# Mutating an antibody Fv against an HMA domain, round by round

The target is an HMA domain-containing protein from Bacillota, possibly a single domain of it: MKLTKGVSITVQKKSTYRVGGLKGEHCRDRIEHTLSHLDGVSGVDVDLTSKKVTIEYNSEVVADGYIEETLQTLGYSIQG

The starting binder is an antibody Fv with a heavy and a light chain: VH: EVTLKESGPALVKPTQTLTLTCTFSGFSLSTPRVAVGWIRQPPGKALEWLANILFNDITLYNPSLKNRLTISKDTSKNQVVLTMTNMDPVDTATYYCARLYGGYIDVWGQGTMVTVSS VL: DIQMTQSPSSLSASVGDRVTITCLASEDVGIPLAWYQQKPGKAPKLLIYAADNLYSGVPSRFSGSGSGTDYTLTISSLQPEDFATYYCQQYAGIPETFGGGTKVEIK

Numbering runs sequentially along each chain, not by an antibody scheme. Binder residues are marked heavy or light, and unmarked residues belong to the target.

The site is largely helical. Heavy CDR-H1 and CDR-H2 lie against Y66, E69, T70, Q72 and T73, with CDR-H2 also reaching T34 and L38. In CDR-H3, heavy G103 hydrogen-bonds to T73, backbone to backbone. The light chain meets H26 and R30 in a helix, K23 in a loop and Y76 in a strand.

All structures and outcomes here are computed predictions, not laboratory measurements. Each round is compared with the working design, the best variant so far.

## Round 1: heavy R33Y, heavy G103Y and light D28H

Consider heavy R33Y, heavy G103Y and light D28H, which together are predicted to worsen binding. Beforehand, heavy R33 rests against Q72, light D28 meets K23 and H26, and both heavy positions hydrogen-bond to T73 through their backbones. The variant cannot be placed reliably on the target. The tyrosines may crowd T73, but no single mutation can be blamed.

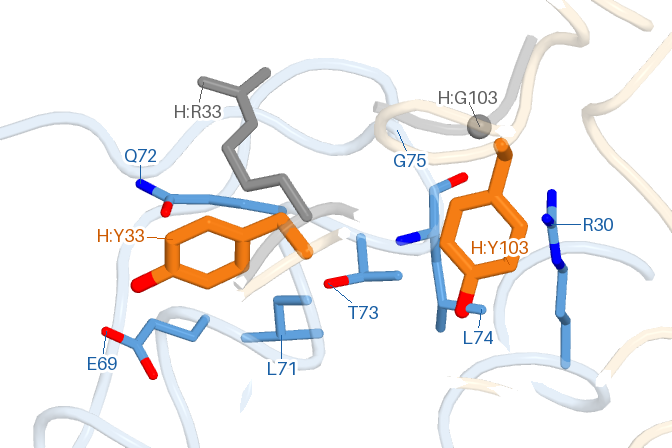
Heavy R33Y and G103Y are overlaid on the earlier pose near Q72, T73 and L74, with old side chains gray, new ones orange and target residues blue. In every panel, a dashed line is a polar contact in that particular model; the text counts only contacts that most of the models share.

## Round 2: heavy G103P

Modeling suggests that, with heavy G103P, the binder loses affinity. The glycine bonds to the backbone of T73, whereas the proline variant has no dependable pose. Proline lacks an amide hydrogen and restricts the backbone, so it may disrupt the geometry that bond needs. The starting design stays.

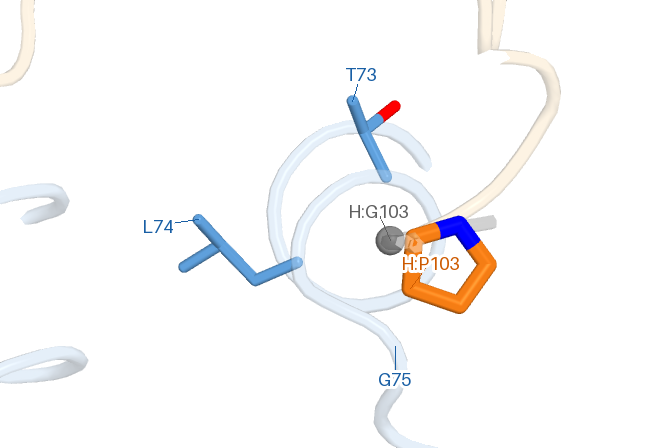
Heavy G103P is shown beside T73, L74 and G75.

## Round 3: light P32F

Light P32F is predicted to be favorable for binding. This CDR-L1 proline makes no lasting contact, while phenylalanine settles against G21, G75 and Y76. Glycines leave their backbone accessible, and together with a tyrosine they plausibly make a good seat for a flat ring.

Elsewhere, light E27 gains packing against H26, heavy F55 leaves T70, and light D28 loses its backbone bond to H26. The variant becomes the working design.

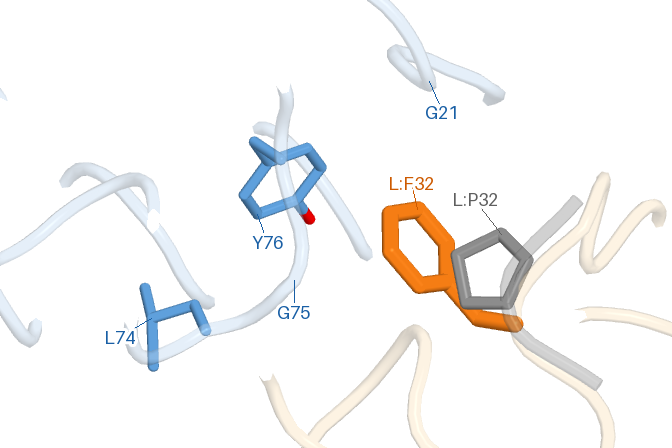
Light P32F is shown with G21, L74, G75 and Y76.

## Round 4: heavy L54H, heavy I58Y and light E27L

On this prediction, heavy L54H, heavy I58Y and light E27L would make binding much weaker. In the working design, heavy L54 covers T73, heavy I58 meets T34 and L38, and light E27 hydrogen-bonds to H26. No convincing pose emerges for the variant. Leucine's side chain cannot make that bond, and the polar rings may fit poorly where aliphatic groups sat. None of the mutations is kept.

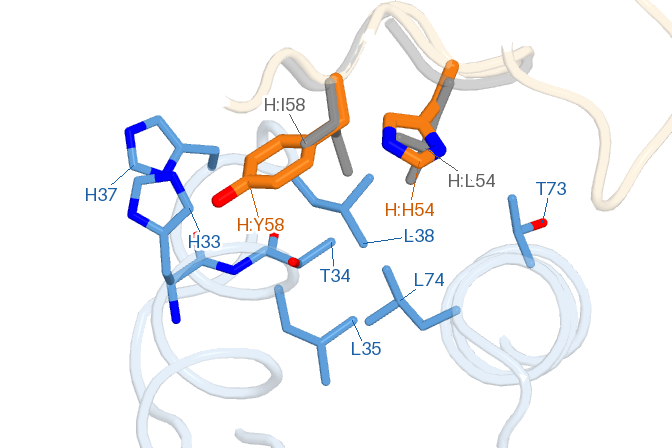
Heavy I58Y and L54H are overlaid on the earlier pose near T34, H37, L38 and T73.

## Round 5: heavy V34I, heavy G102E and light E27D

Consider heavy V34I, heavy G102E and light E27D, which together are predicted to improve binding greatly. Both before and after, heavy position 34 only grazes T73, heavy position 102 skims Q72 through G75, and light position 27 lies against H26 and hydrogen-bonds to it. The contacts therefore do not explain the gain. All three mutations enter the working design.

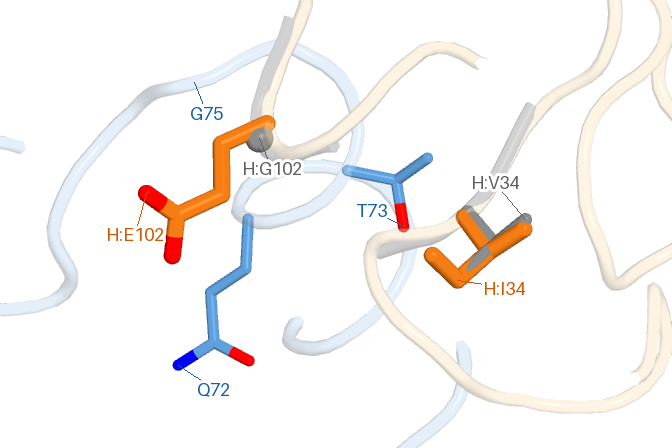
Heavy G102E and V34I are shown near Q72, T73 and G75.

## Round 6: heavy E102G

Modeling suggests that, with heavy E102G, the binder loses much of its affinity. This reversal isolates the glutamate and shows that it matters in the working design, although either residue only brushes Q72 through G75. An effect on CDR-H3 shape or longer-range electrostatics is possible. Heavy E102 stays.

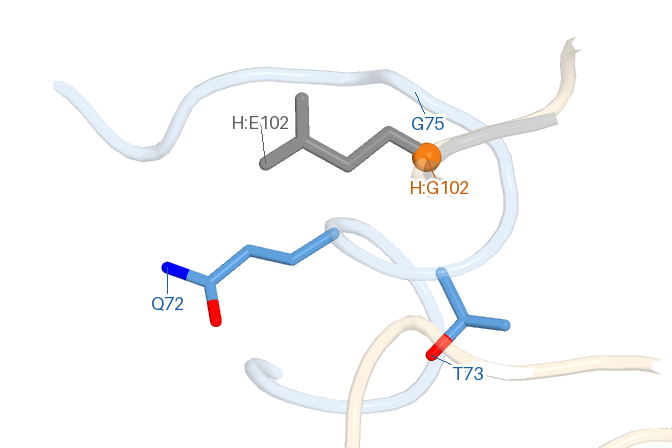
Heavy E102G is shown near Q72, T73 and G75.

## Round 7: heavy R33L and heavy E102K

Heavy R33L with heavy E102K is predicted to be strongly unfavorable for binding. The pair removes an arginine that contacts Q72 and T73 and reverses the charge beside Q72 through G75. The resulting pose is too uncertain to describe. Losing the glutamate probably contributes, given round 6, but the leucine's share is unknown. Both mutations are dropped.

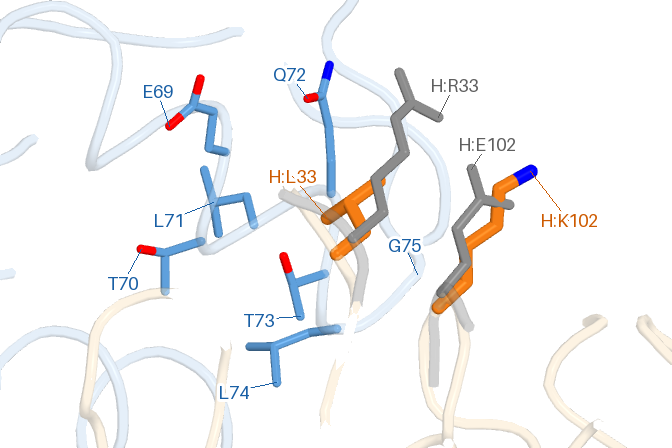
Heavy R33L and E102K are overlaid on the earlier pose beside E69 through G75.

## Round 8: light G93V

On this prediction, light G93V would make binding much weaker. The CDR-L3 glycine sits at the edge of contact with H26 and R30, and valine presses against H26. Added contact thus need not help: a branched side chain may strain a loop that suits glycine. The working design keeps light G93.

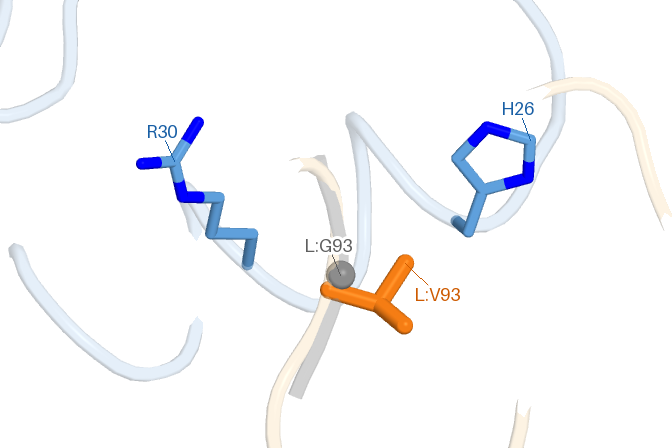
Light G93V is shown with H26 and R30.

## Round 9: heavy P32H, heavy G103N and light D28Q

Consider heavy P32H, heavy G103N and light D28Q, which together are expected to worsen binding sharply. Heavy H32 keeps the proline's contact with E69 and adds packing and a hydrogen bond to Q72. Heavy N103 retains the T73 backbone bond and reaches L74. Light Q28, however, nearly loses K23, where aspartate offered a complementary charge. That loss, or strain from replacing glycine, may outweigh the additions, and the variant is set aside.

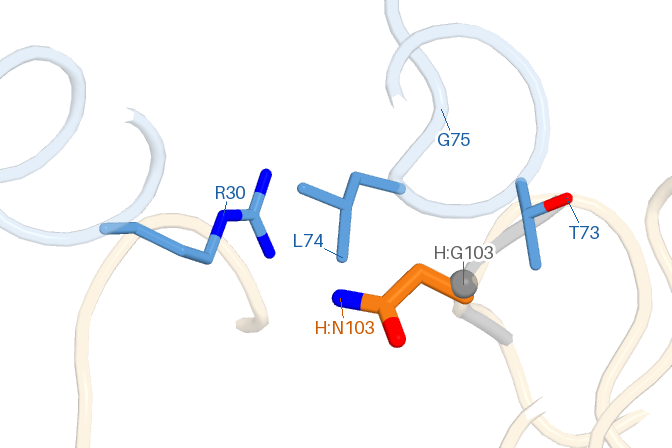
Heavy G103N is shown with R30, T73, L74 and G75.

## Round 10: light G30A and light Y91T

Modeling suggests that, with light G30A and light Y91T, the binder loses affinity. Alanine turns a marginal contact with K23 into packing, and threonine keeps the tyrosine's backbone bond to R30. Heavy R33, F55 and T59 also gain interactions with Q72, Y66 and H33, respectively. These contacts do not account for the decline, and the working design is unchanged.

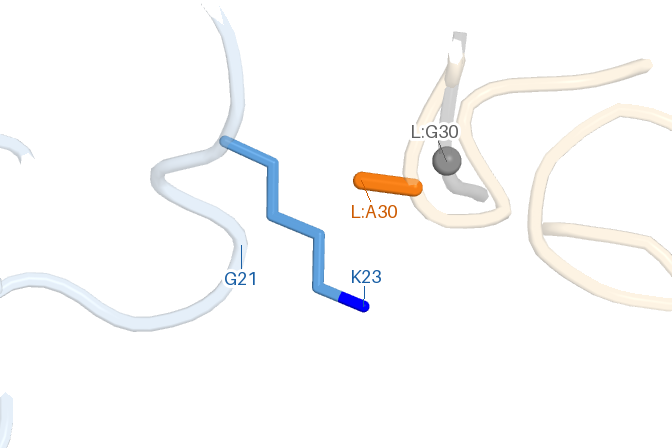
Light G30A is shown near G21 and K23.

## Round 11: heavy R33T, light D27A and light D28Y

The combination of heavy R33T, light D27A and light D28Y is predicted to be highly unfavorable for binding. It shortens the side chain lying along Q72 and removes the aspartates facing H26 and K23, leaving no trustworthy pose. Acidic groups probably suit that histidine and lysine, though the effects cannot be separated. Nothing carries forward.

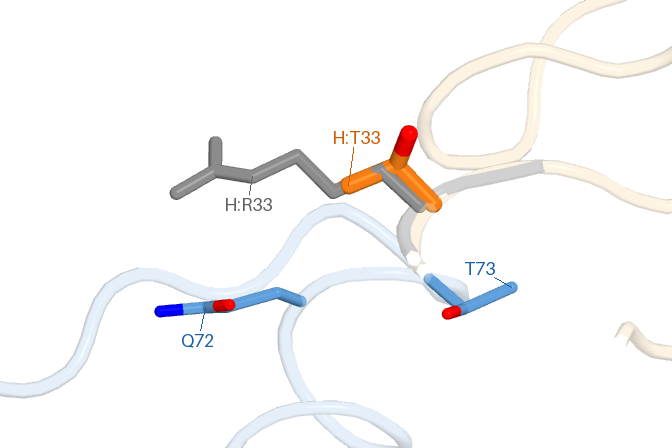
Heavy R33T is shown beside Q72 and T73.

## Round 12: heavy I34Y and heavy I58V

On this prediction, heavy I34Y and heavy I58V would make binding stronger. Heavy position 34 still only grazes T73, while the smaller heavy V58 keeps T34 and trades L38 for H37. Heavy R33 gains a hydrogen bond to Q72, and heavy F55 regains Y66 and T70. The heavy loops may be seating better against the helices, through either mutation or both. The pair joins the working design.

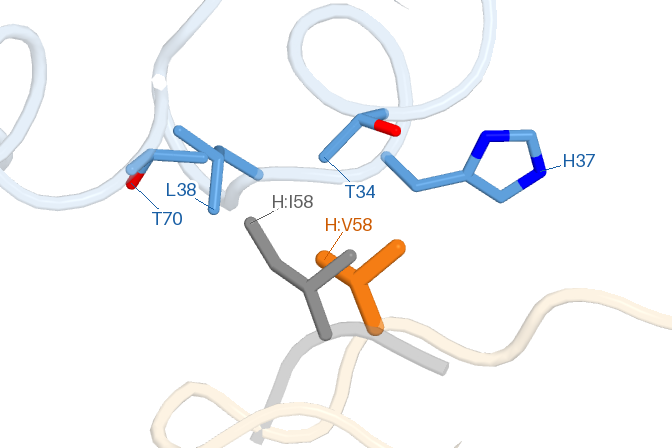
Heavy I58V is shown with T34, H37, L38 and T70.

## Round 13: heavy N56L and heavy G103Q

Consider heavy N56L and heavy G103Q, which together are predicted to worsen binding substantially. Heavy N56 contacts L38 and Y66 and hydrogen-bonds to T70, but leucine keeps only Y66. Heavy Q103 leans on L74 and loses the T73 backbone bond, and heavy V58 leaves H37. The missing hydrogen bonds plausibly outweigh gains elsewhere, which include a salt bridge from light E96 to R30. Neither mutation is kept.

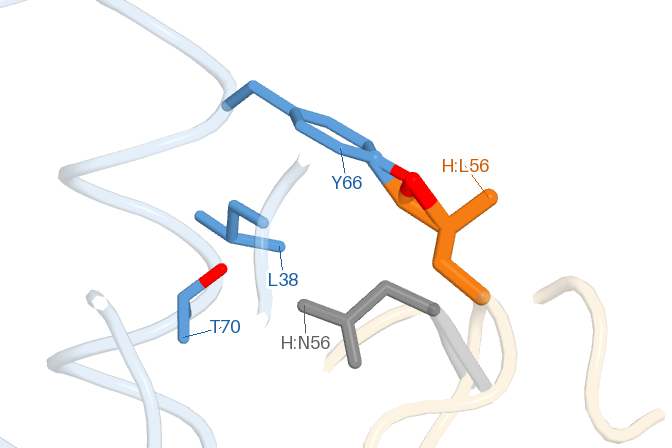
Heavy N56L is shown with L38, Y66 and T70.

## Round 14: heavy T59L and heavy L60Q

Modeling suggests that, with heavy T59L and heavy L60Q, affinity falls steeply. Both original residues hold H33, the threonine through a backbone hydrogen bond and the leucine through packing. Afterward, heavy L59 scarcely reaches H33, and heavy Q60 only brushes T34 and L74. Releasing that histidine is the likely cost, and the working design stands.

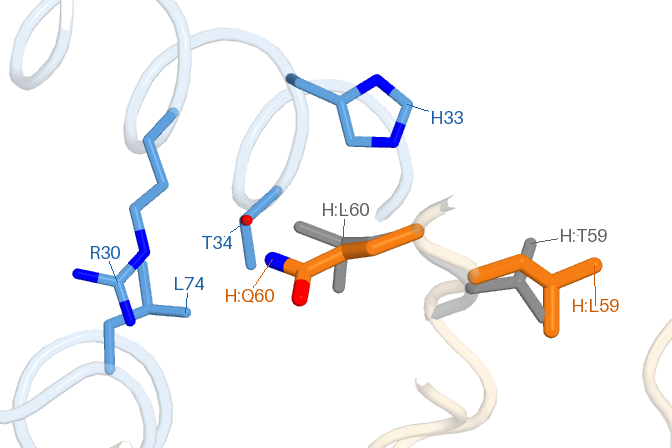
Heavy L60Q and T59L are shown with R30, H33, T34 and L74.

## Round 15: heavy F55Y and heavy N56E

Heavy F55Y with heavy N56E is computed to be very unfavorable for binding. The original pair spans L38, Y66, E69, T70 and T73. The variant adopts a different pose in which both new residues contact only E69. A glutamate near E69 may be repelled, and the added hydroxyl may be hard to bury. Both mutations are discarded.

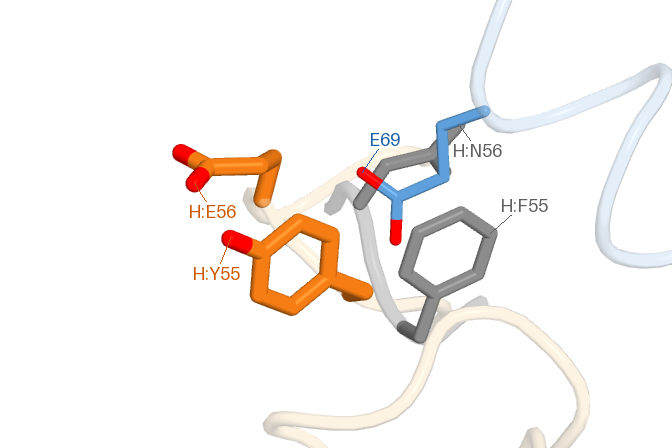
Heavy F55Y and N56E are shown near E69, with the old binder overlaid on the new pose.

## Round 16: heavy L60P and light Y91L

On this prediction, heavy L60P and light Y91L would make binding far weaker. Light L91 preserves the backbone bond to R30, but heavy P60 largely gives up the leucine's contact with H33. Heavy F55, V58 and T59 also lose their interactions with T70, H37 and H33, respectively. Proline may distort CDR-H2, although losing the light-chain ring could contribute too. The working design is retained.

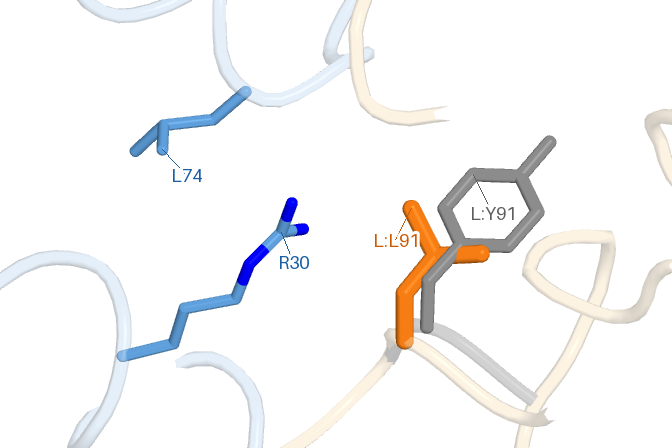
Light Y91L is shown with R30 and L74.

## Round 17: heavy E102K and light D27E

Consider heavy E102K and light D27E, which together are predicted to worsen binding markedly. Lysine, like glutamate, only skims Q72 through G75. Light E27 loses the aspartate's hold on H26, while light D28 gains a backbone bond there. Since light E27 does bond to H26 in an earlier design, its length alone is a poor explanation. Round 6 makes the loss of heavy E102 a likely contributor. Neither mutation carries forward.

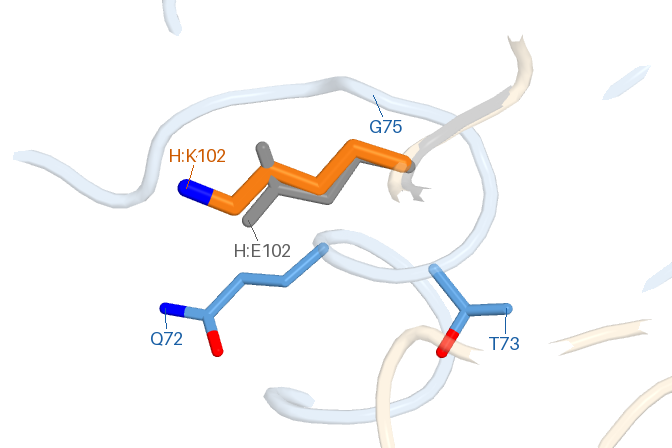
Heavy E102K is shown near Q72, T73 and G75.

## What this target wants from a binder

The best design is the one from round 12, predicted to bind far better than the start. It carries heavy V34Y, I58V and G102E, with light E27D and P32F.

Its sequence is: VH: EVTLKESGPALVKPTQTLTLTCTFSGFSLSTPRYAVGWIRQPPGKALEWLANILFNDVTLYNPSLKNRLTISKDTSKNQVVLTMTNMDPVDTATYYCARLYEGYIDVWGQGTMVTVSS VL: DIQMTQSPSSLSASVGDRVTITCLASDDVGIFLAWYQQKPGKAPKLLIYAADNLYSGVPSRFSGSGSGTDYTLTISSLQPEDFATYYCQQYAGIPETFGGGTKVEIK

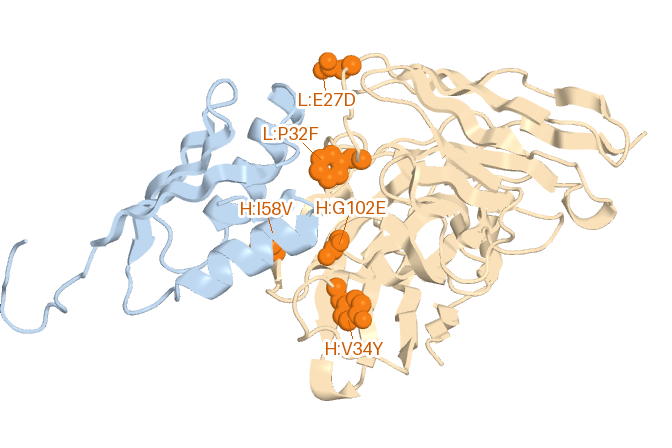
The final complex shows the target in pale blue and the binder in pale orange, with side chains that differ from the start as orange spheres.

On the heavy chain, the predictions favor nonpolar packing supported by hydrogen bonds. Heavy F55 lays a ring across Y66, E69, T70 and T73, flanked by heavy L54 on T73 and the small amide of heavy N56 bonding to T70. Heavy P32 and R33 cover E69 and Q72. Along the other helix, aliphatic heavy V58 meets T34 and H37, while heavy L60 and the backbone of heavy T59 hold H33. Glutamate is preferred at heavy position 102 despite little direct contact.

On the light chain, they favor an aromatic ring at position 32 against G21, G75 and Y76, and aspartates at positions 27 and 28 facing H26 and K23. Light I94 and the backbone of light Y91 engage R30.

The predictions argue against replacing the glycines at heavy 103 and light 93, removing the acid at heavy 102, or disturbing the hold of CDR-H2 on T70 and H33. The evidence is most direct for light F32, light G93, heavy E102 and heavy G103, each tested by a lone mutation. The other preferences rest on grouped mutations or modeled contacts, and extra contact alone does not ensure better predicted binding.